Scientist: The target is the ArnR1-like winged helix-turn-helix domain-containing protein from Flavobacterium dankookense.

Target sequence: MMIKQYIVYIIQMFNFKLKEMNYKIIILKIFKENQTLGVHKLDRLFHDVVDFSISWVPILQEMREENLVKKNGYEITKKGIEYLQKNSN

Starting minibinder: MTYTLTNNNPSDLVYVSVAASEEEEESLKIKLFRIKPGASAIVRLRKDGIASESDSDEPIEVDIPAKDSFYARAKDDDGNDVTITITQ

Computed backbone of the complex, before any changes:
């Protein structure tokens, strides 16, 4: 039945969005908990809790575009703090 | 241009970042990879940024959109700077 395939697609898209949100939350926590970051330190801290097959690079680029973090460096914005508060509970 | 990055440590992984420049690293135009003990990775400089062929049985190959040089940083598991051998 075609309805079951549509429902599966919706569930898969929802789960994908939840996974992406979860990675953004992890990155925001790392930014908030660390005064200094760099490419290697972020990579290490992210992959302490996330599988090595998942790249944070495109996710952080998207977060910069969404103004959850500053366009340069490794600094969380006010919007990023609000995002973290709204989506951590 | 093609460069070989060799981890001469017999027991430890080396974590490497490469980019066309320090400014490109800051913009997150980077490649991140690990080099196993005693192993090598190949960095290819291609102005157009198109990757050359890769083979699953070969060393890690990365393409960087750079002309003559690239920016690389190498760290161990503890985050300390480490020396790697770069040959052409």
């Amino acid at each position: 039945m075609m309805i079951k395939q549509y429902i599966v697609y919706i569930i898969q898209m929802f789960n994908f969005k939840l996974k992406e949100m979860n990675y953004k939350i992890i990155i925001l926590k790392i930014f908030k908990e660390n005064q200094t970051l760099g490419v290697h330190k972020l990579d290490r801290l992210f992959h302490d809790v996330v599988d090595f097959s998942i790249s944070w690079v495109p996710i952080l680029q998207e977060m910069r575009e969404e103004n959850l973090v500053k366009k340069n460096g490794y600094e969380i914005t006010k919007k990023g703090i609000e995002y973290l508060q709204k989506n951590s509970n | 241009m093609t460069y070989t990055l060799t981890n001469n440590n017999p027991s430890d992984l080396v974590y490497v970042s490469v980019a066309a420049s320090e400014e490109e690293e800051e913009s997150l135009k980077i490649k991140l990879f690990r080099i196993k003990p005693g192993a090598s990775a190949i960095v290819r400089l291609r102005k157009d940024g198109i990757a050359s062929e890769s083979d699953s049985d070969e060393p890690i190959e990365v393409d960087i959109p750079a002309k003559d040089s690239f920016y690389a940083r190498a760290k161990d598991d503890d985050g300390n700077d480490v020396t790697i051998t770069i040959t052409q």

All structures and binding effects here are computed predictions, not experimental measurements.

What does G79K do? The binder's Gly79, in a loop, only grazes the target's Arg44.

Colleague: Predicted affinity is much lower, and no reliable binding pose emerges. Lysine may put an unwelcome positive charge near the target's Arg44 and Lys41.

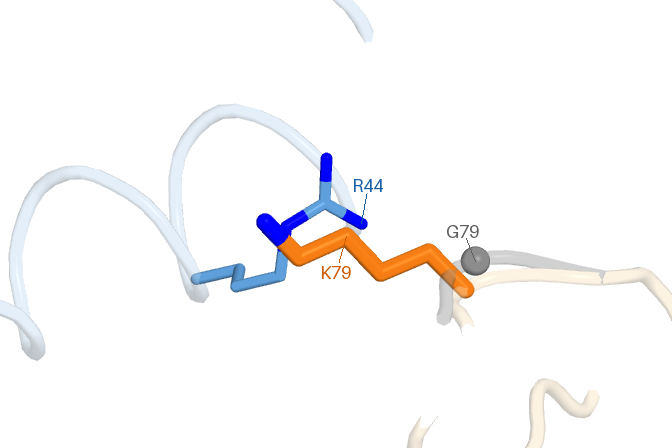
G79K overlaid on the parent's pose near Arg44, with the old side chain gray, the new one orange and target residues blue. Here and below, any dashes link polar atoms that lie close in one sampled model; the discussion ignores those that don't recur across predictions.

Scientist: How about I30T? The binder's loop residue Ile30 rests against the target's Val39 and Val57.

Colleague: Predicted binding is greatly reduced, with no dependable placement on the target. Threonine is smaller and polar, so it probably covers those two hydrophobic valines poorly.

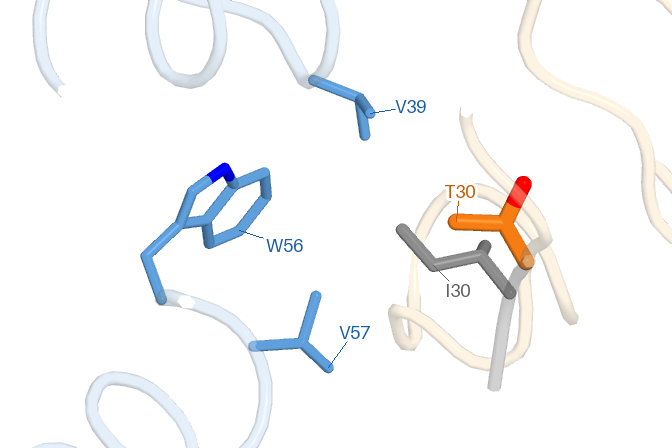
I30T with the target's Val39, Trp56 and Val57.

Scientist: And L32Y? Leu32, on the binder's third strand, contacts the target's Val39, Asp43 and Trp56.

Colleague: This mutant has far lower predicted affinity and an uncertain pose. The bulkier ring may be hard to accommodate without rearranging its neighbors.

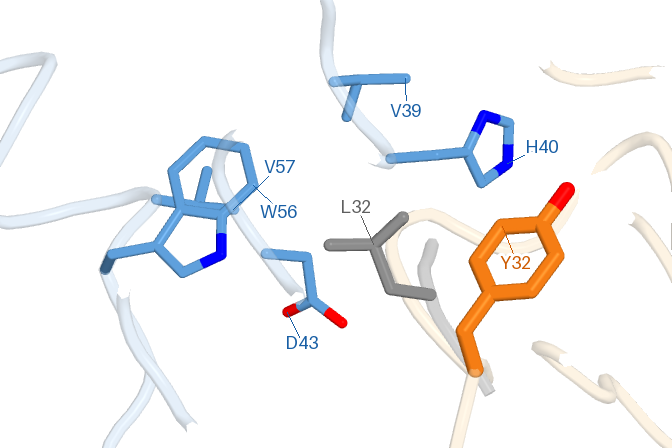
L32Y with the target's Val39, His40, Asp43, Trp56 and Val57.

Scientist: What about V16Q+L32V? It changes the same leucine, along with the binder's Val16, which brushes the target's His40 from the second strand.

Colleague: Predicted binding is sharply reduced, and the pose is unresolved. Valine may be too short to reach Trp56, though the glutamine could also be responsible.

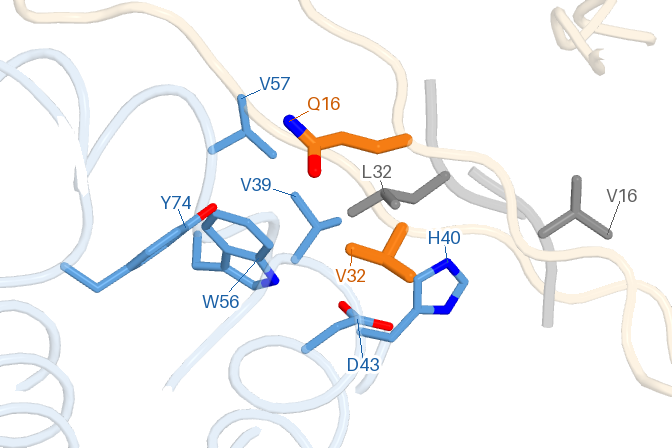
V16Q+L32V overlaid on the parent's pose, with target residues including Val39, His40 and Trp56.

Scientist: Suppose the binder's Gly79, at the edge of the target's Arg44, changes through G79Q.

Colleague: Predicted affinity is much higher, and this mutant becomes the parent. Gln79 hydrogen-bonds to the backbone of the target's His40 and Lys41 and lies against His40, which the binder's Arg73 now also packs against. A neutral amide seems to supply hydrogen bonds without lysine's charge.

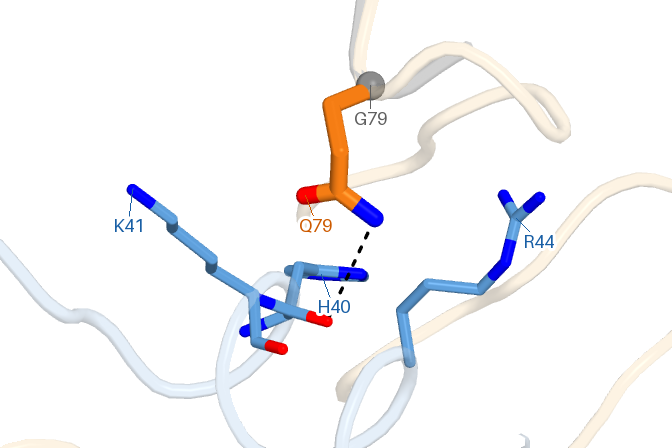
G79Q with the target's His40, Lys41 and Arg44.

Scientist: What happens with S27H+L32E? The binder's helical Ser27 skims the target's Gln61 and Arg64, while Leu32 sits on Val39 and Trp56 in this parent.

Colleague: Predicted binding is heavily reduced, leaving no trustworthy pose. Glutamate brings a negative charge to a hydrophobic patch near the target's Asp43, a plausible cause, although the histidine's effect cannot be separated.

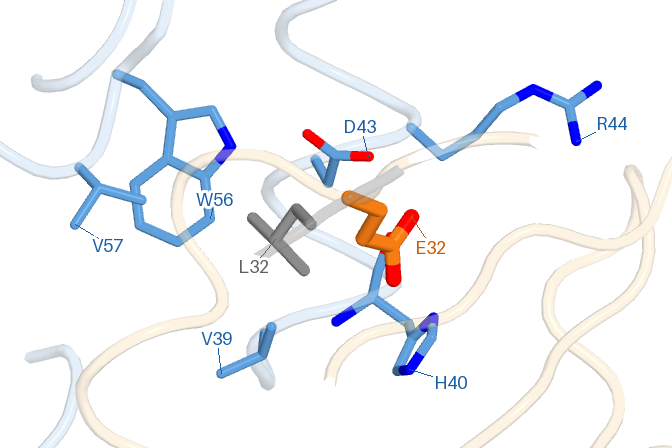
L32E overlaid on the parent's pose, with target residues including Val39, Asp43 and Trp56.

Scientist: And R73T+I84L? Arg73, on the binder's sixth strand, packs against the target's His40 and bonds to it through its own backbone. The binder's loop residue Ile84 has no lasting target contact.

Colleague: Predicted binding is improved, so both mutations carry forward. Thr73 keeps the backbone hydrogen bond and adds another to His40, while the binder's Ser17 loses its contacts with that histidine. Leu84 stays off the interface. The short hydroxyl side chain may suit His40, but neither mutation is tested alone.

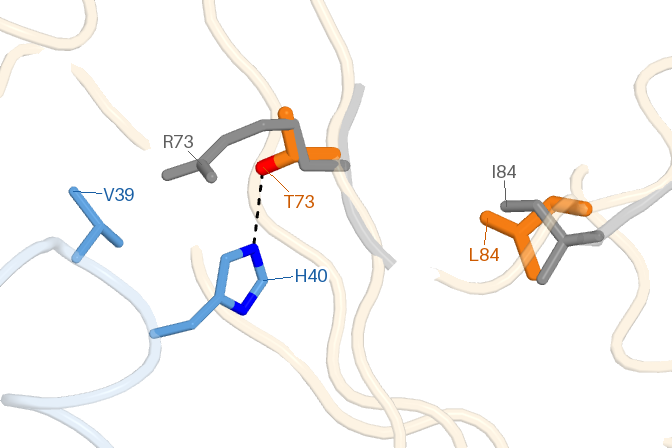
R73T+I84L with the target's Val39 and His40.

Scientist: How does E25Y+Q79H fare? The binder's helical Glu25 touches the target's Val39. Gln79 now leans on His40 and Lys41 and bonds to the Lys41 backbone.

Colleague: Much lower affinity is predicted. Tyr25 still touches Val39, but His79 shifts to the target's Arg44, which the binder's Tyr15 and Asp76 also pick up. Those contacts apparently fail to replace glutamine's, though the tyrosine may share the blame.

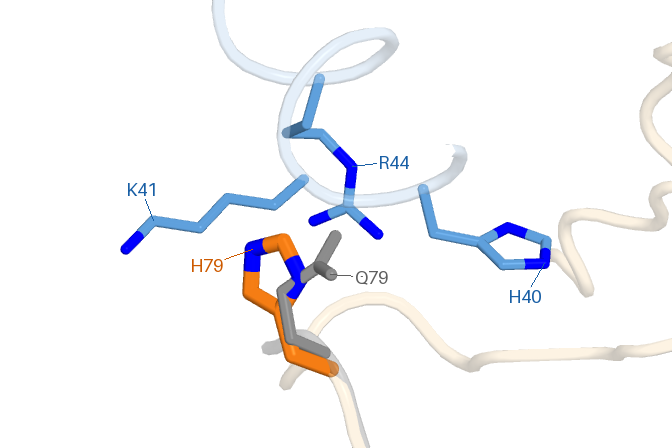
Q79H with the target's His40, Lys41 and Arg44.

Scientist: What about E26K? Glu26, in the binder's helix, hydrogen-bonds through its backbone to the target's Arg64.

Colleague: Predicted binding is essentially unchanged, and the parent stays. Lys26 makes the same backbone bond, which probably explains why reversing the charge matters so little.

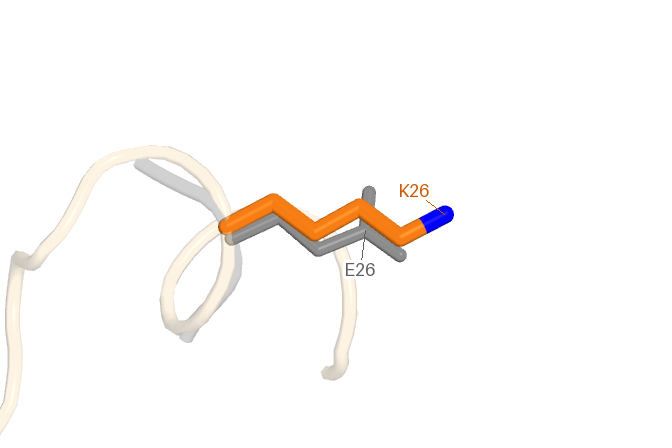
E26K, with no target residue close enough to be drawn.

Scientist: And L28Y+L32Y? The binder's loop residue Leu28 nestles among the target's Trp56, Leu60, Gln61 and Arg64, with a backbone bond to Gln61. Leu32 currently contacts Asp43 and Trp56.

Colleague: The pair gives lower predicted affinity. Tyr28 keeps the backbone bond and packs against the target's Leu60, Arg64 and Tyr74. Tyr32 meets Val39, His40 and Asp43, hydrogen-bonding to His40. Both leave Trp56, which the binder's Ile30 picks up, and Gln79 loses Lys41. The rings seem to fit only by shifting the interface.

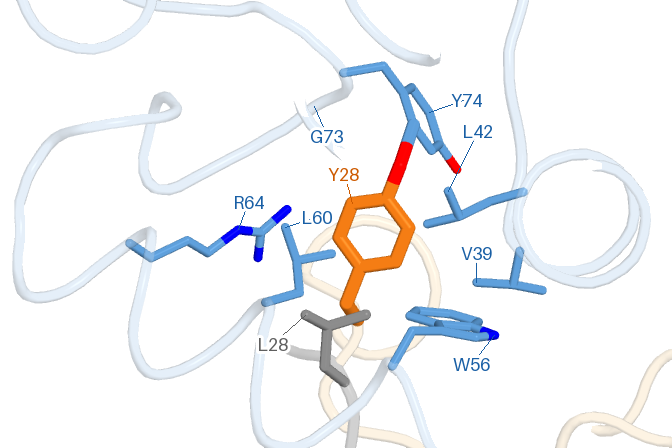
L28Y with target residues including Trp56, Leu60, Arg64 and Tyr74.

Scientist: Consider S27T+L28I+I30K+D77E. On the binder, Ser27 grazes Gln61 and Arg64, Leu28 fills its site by Trp56 and Leu60, Ile30 covers the target's two valines, and the loop residue Asp77 has a backbone bond to Arg44.

Colleague: Predicted binding is drastically reduced, without a credible pose. Lysine against the valines is a likely problem, but four simultaneous mutations leave the cause open.

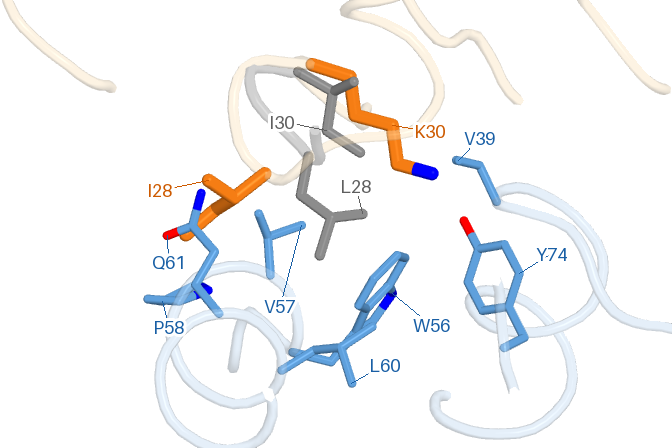
L28I and I30K overlaid on the parent's pose, with target residues including Val39, Trp56, Val57 and Leu60.

Scientist: What does D12K do? Asp12 lies in a binder loop with no persistent target contact.

Colleague: Predicted affinity is about the same, so the parent is retained. Lys12 also stays clear of the target. The binder's Leu32 loses Asp43 and Gln79 loses Lys41, with no evident cost.

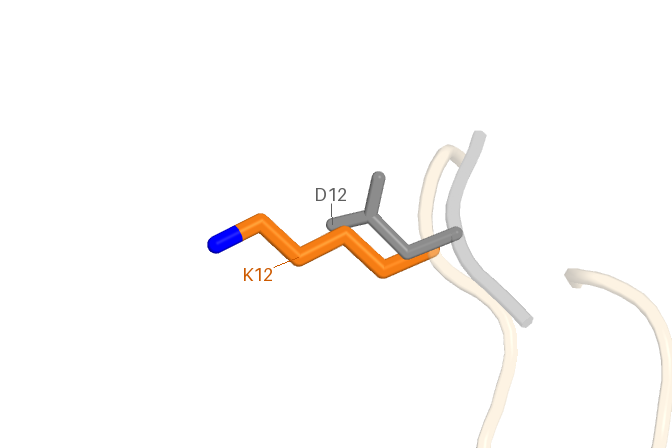
D12K, with no target residue near enough to show.

Scientist: And L28S, replacing the binder leucine that contacts the target's Trp56, Leu60, Gln61 and Arg64?

Colleague: Predicted binding is reduced. Ser28 hydrogen-bonds to the target's Arg64 and Tyr74, while the binder's Ser27 bonds to Asn72 and Ile30 reaches Trp56. These gains evidently do not repay the loss of leucine's packing and backbone bond.

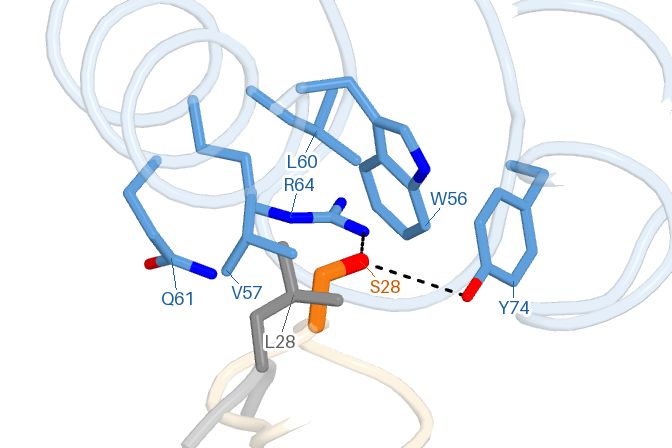
L28S with target residues including Trp56, Leu60, Arg64 and Tyr74.

Scientist: What about S27T+L28I+I30P+L32T? The binder's Ser27 is peripheral, while Leu28, Ile30 and Leu32 together cover the target's Val39, Trp56, Val57 and Leu60.

Colleague: Predicted affinity is far lower, and no convincing pose remains. Proline constrains the loop, threonine at 32 removes hydrophobic surface, and isoleucine branches differently from leucine. Any of these could contribute.

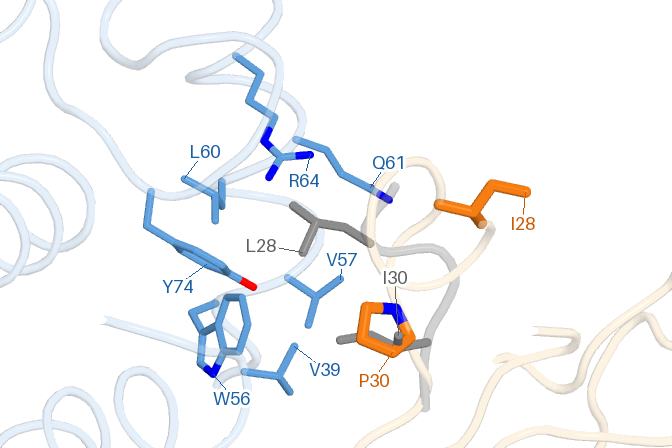
L28I and I30P overlaid on the parent's pose, with target residues including Val39, Trp56, Val57 and Leu60.

Scientist: How about E26K+S27L+K47E+S54K? The binder's Glu26 has its backbone bond to the target's Arg64, Ser27 lightly touches Gln61 and Arg64, and the loop residues Lys47 and Ser54 make no stable target contact.

Colleague: Higher affinity is predicted, making this the new parent. Lys26 keeps the bond, Leu27 remains peripheral, and Glu47 and Lys54 stay off the interface, so the contacts do not explain the gain. E26K alone changes little, and the others are not isolated.

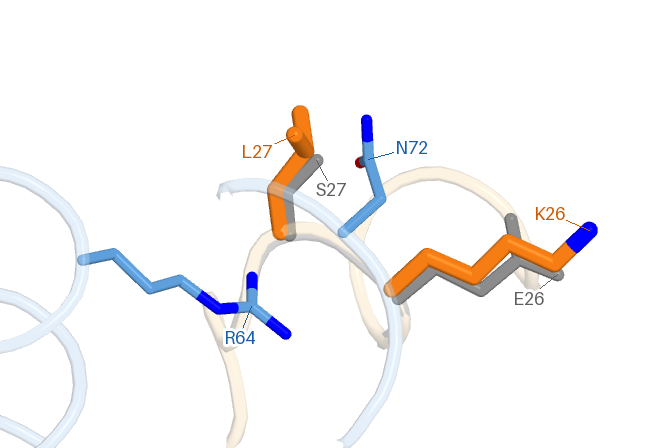
E26K and S27L with the target's Arg64 and Asn72.

Scientist: And L32I, where the binder's Leu32 meets the target's Asp43 and Trp56?

Colleague: Predicted binding is effectively unchanged, and leucine stays. Ile32 keeps Trp56 and trades Asp43 for Val39, suggesting that an aliphatic side chain of the same size serves about as well.

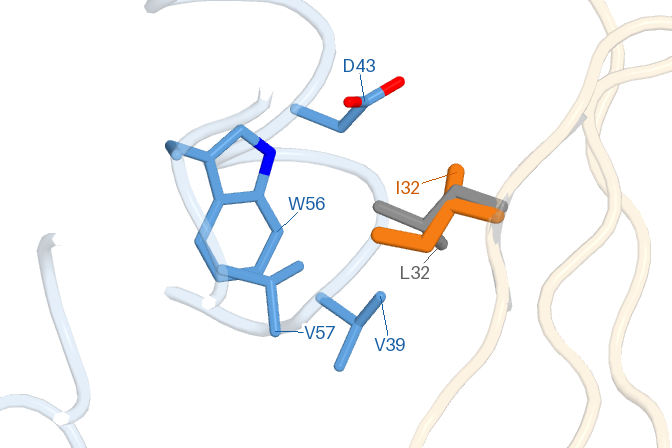
L32I with the target's Val39, Asp43, Trp56 and Val57.

Scientist: Which design is best overall?

Colleague: The one carrying E26K+S27L+K47E+S54K+R73T+G79Q+I84L. Its predicted affinity is much higher than the starting design's, and its interface is modelled with confidence.

Final sequence: MTYTLTNNNPSDLVYVSVAASEEEEKLLKIKLFRIKPGASAIVRLREDGIASEKDSDEPIEVDIPAKDSFYATAKDDDQNDVTLTITQ

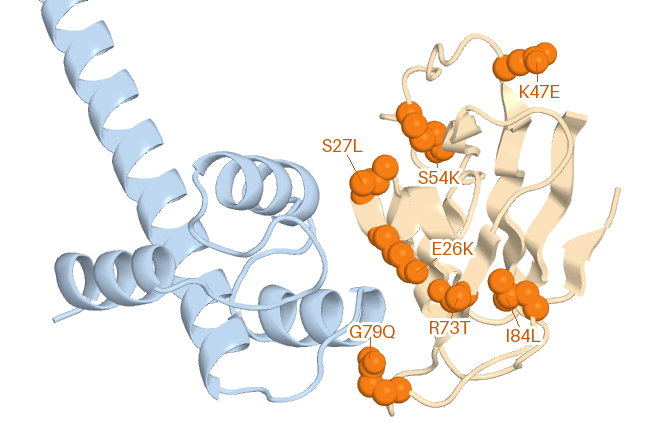
The final complex, with the target pale blue, the binder pale orange and side chains that differ from the start as orange spheres.

Scientist: What does this target want from a binder?

Colleague: The predictions favor medium-sized aliphatic side chains across the target's Val39, Trp56, Val57 and Leu60: leucine at binder position 28, isoleucine at 30, and leucine or isoleucine at 32. Mutants with polar, charged or aromatic replacements there all have lower predicted affinity, though many carry several mutations.

Around the target's His40 and Lys41, they favor neutral hydrogen-bonding groups, most clearly glutamine at 79 and probably threonine at 73. Lysine at 79 is best avoided, and perhaps histidine too.

The binder's Glu25, Arg34 and Lys75 add packing against Val39, Phe52 and His40, respectively, and Asp77 forms a salt bridge with Arg44. Position 26, which binds through its backbone, and position 12, off the interface, both tolerate a charge reversal.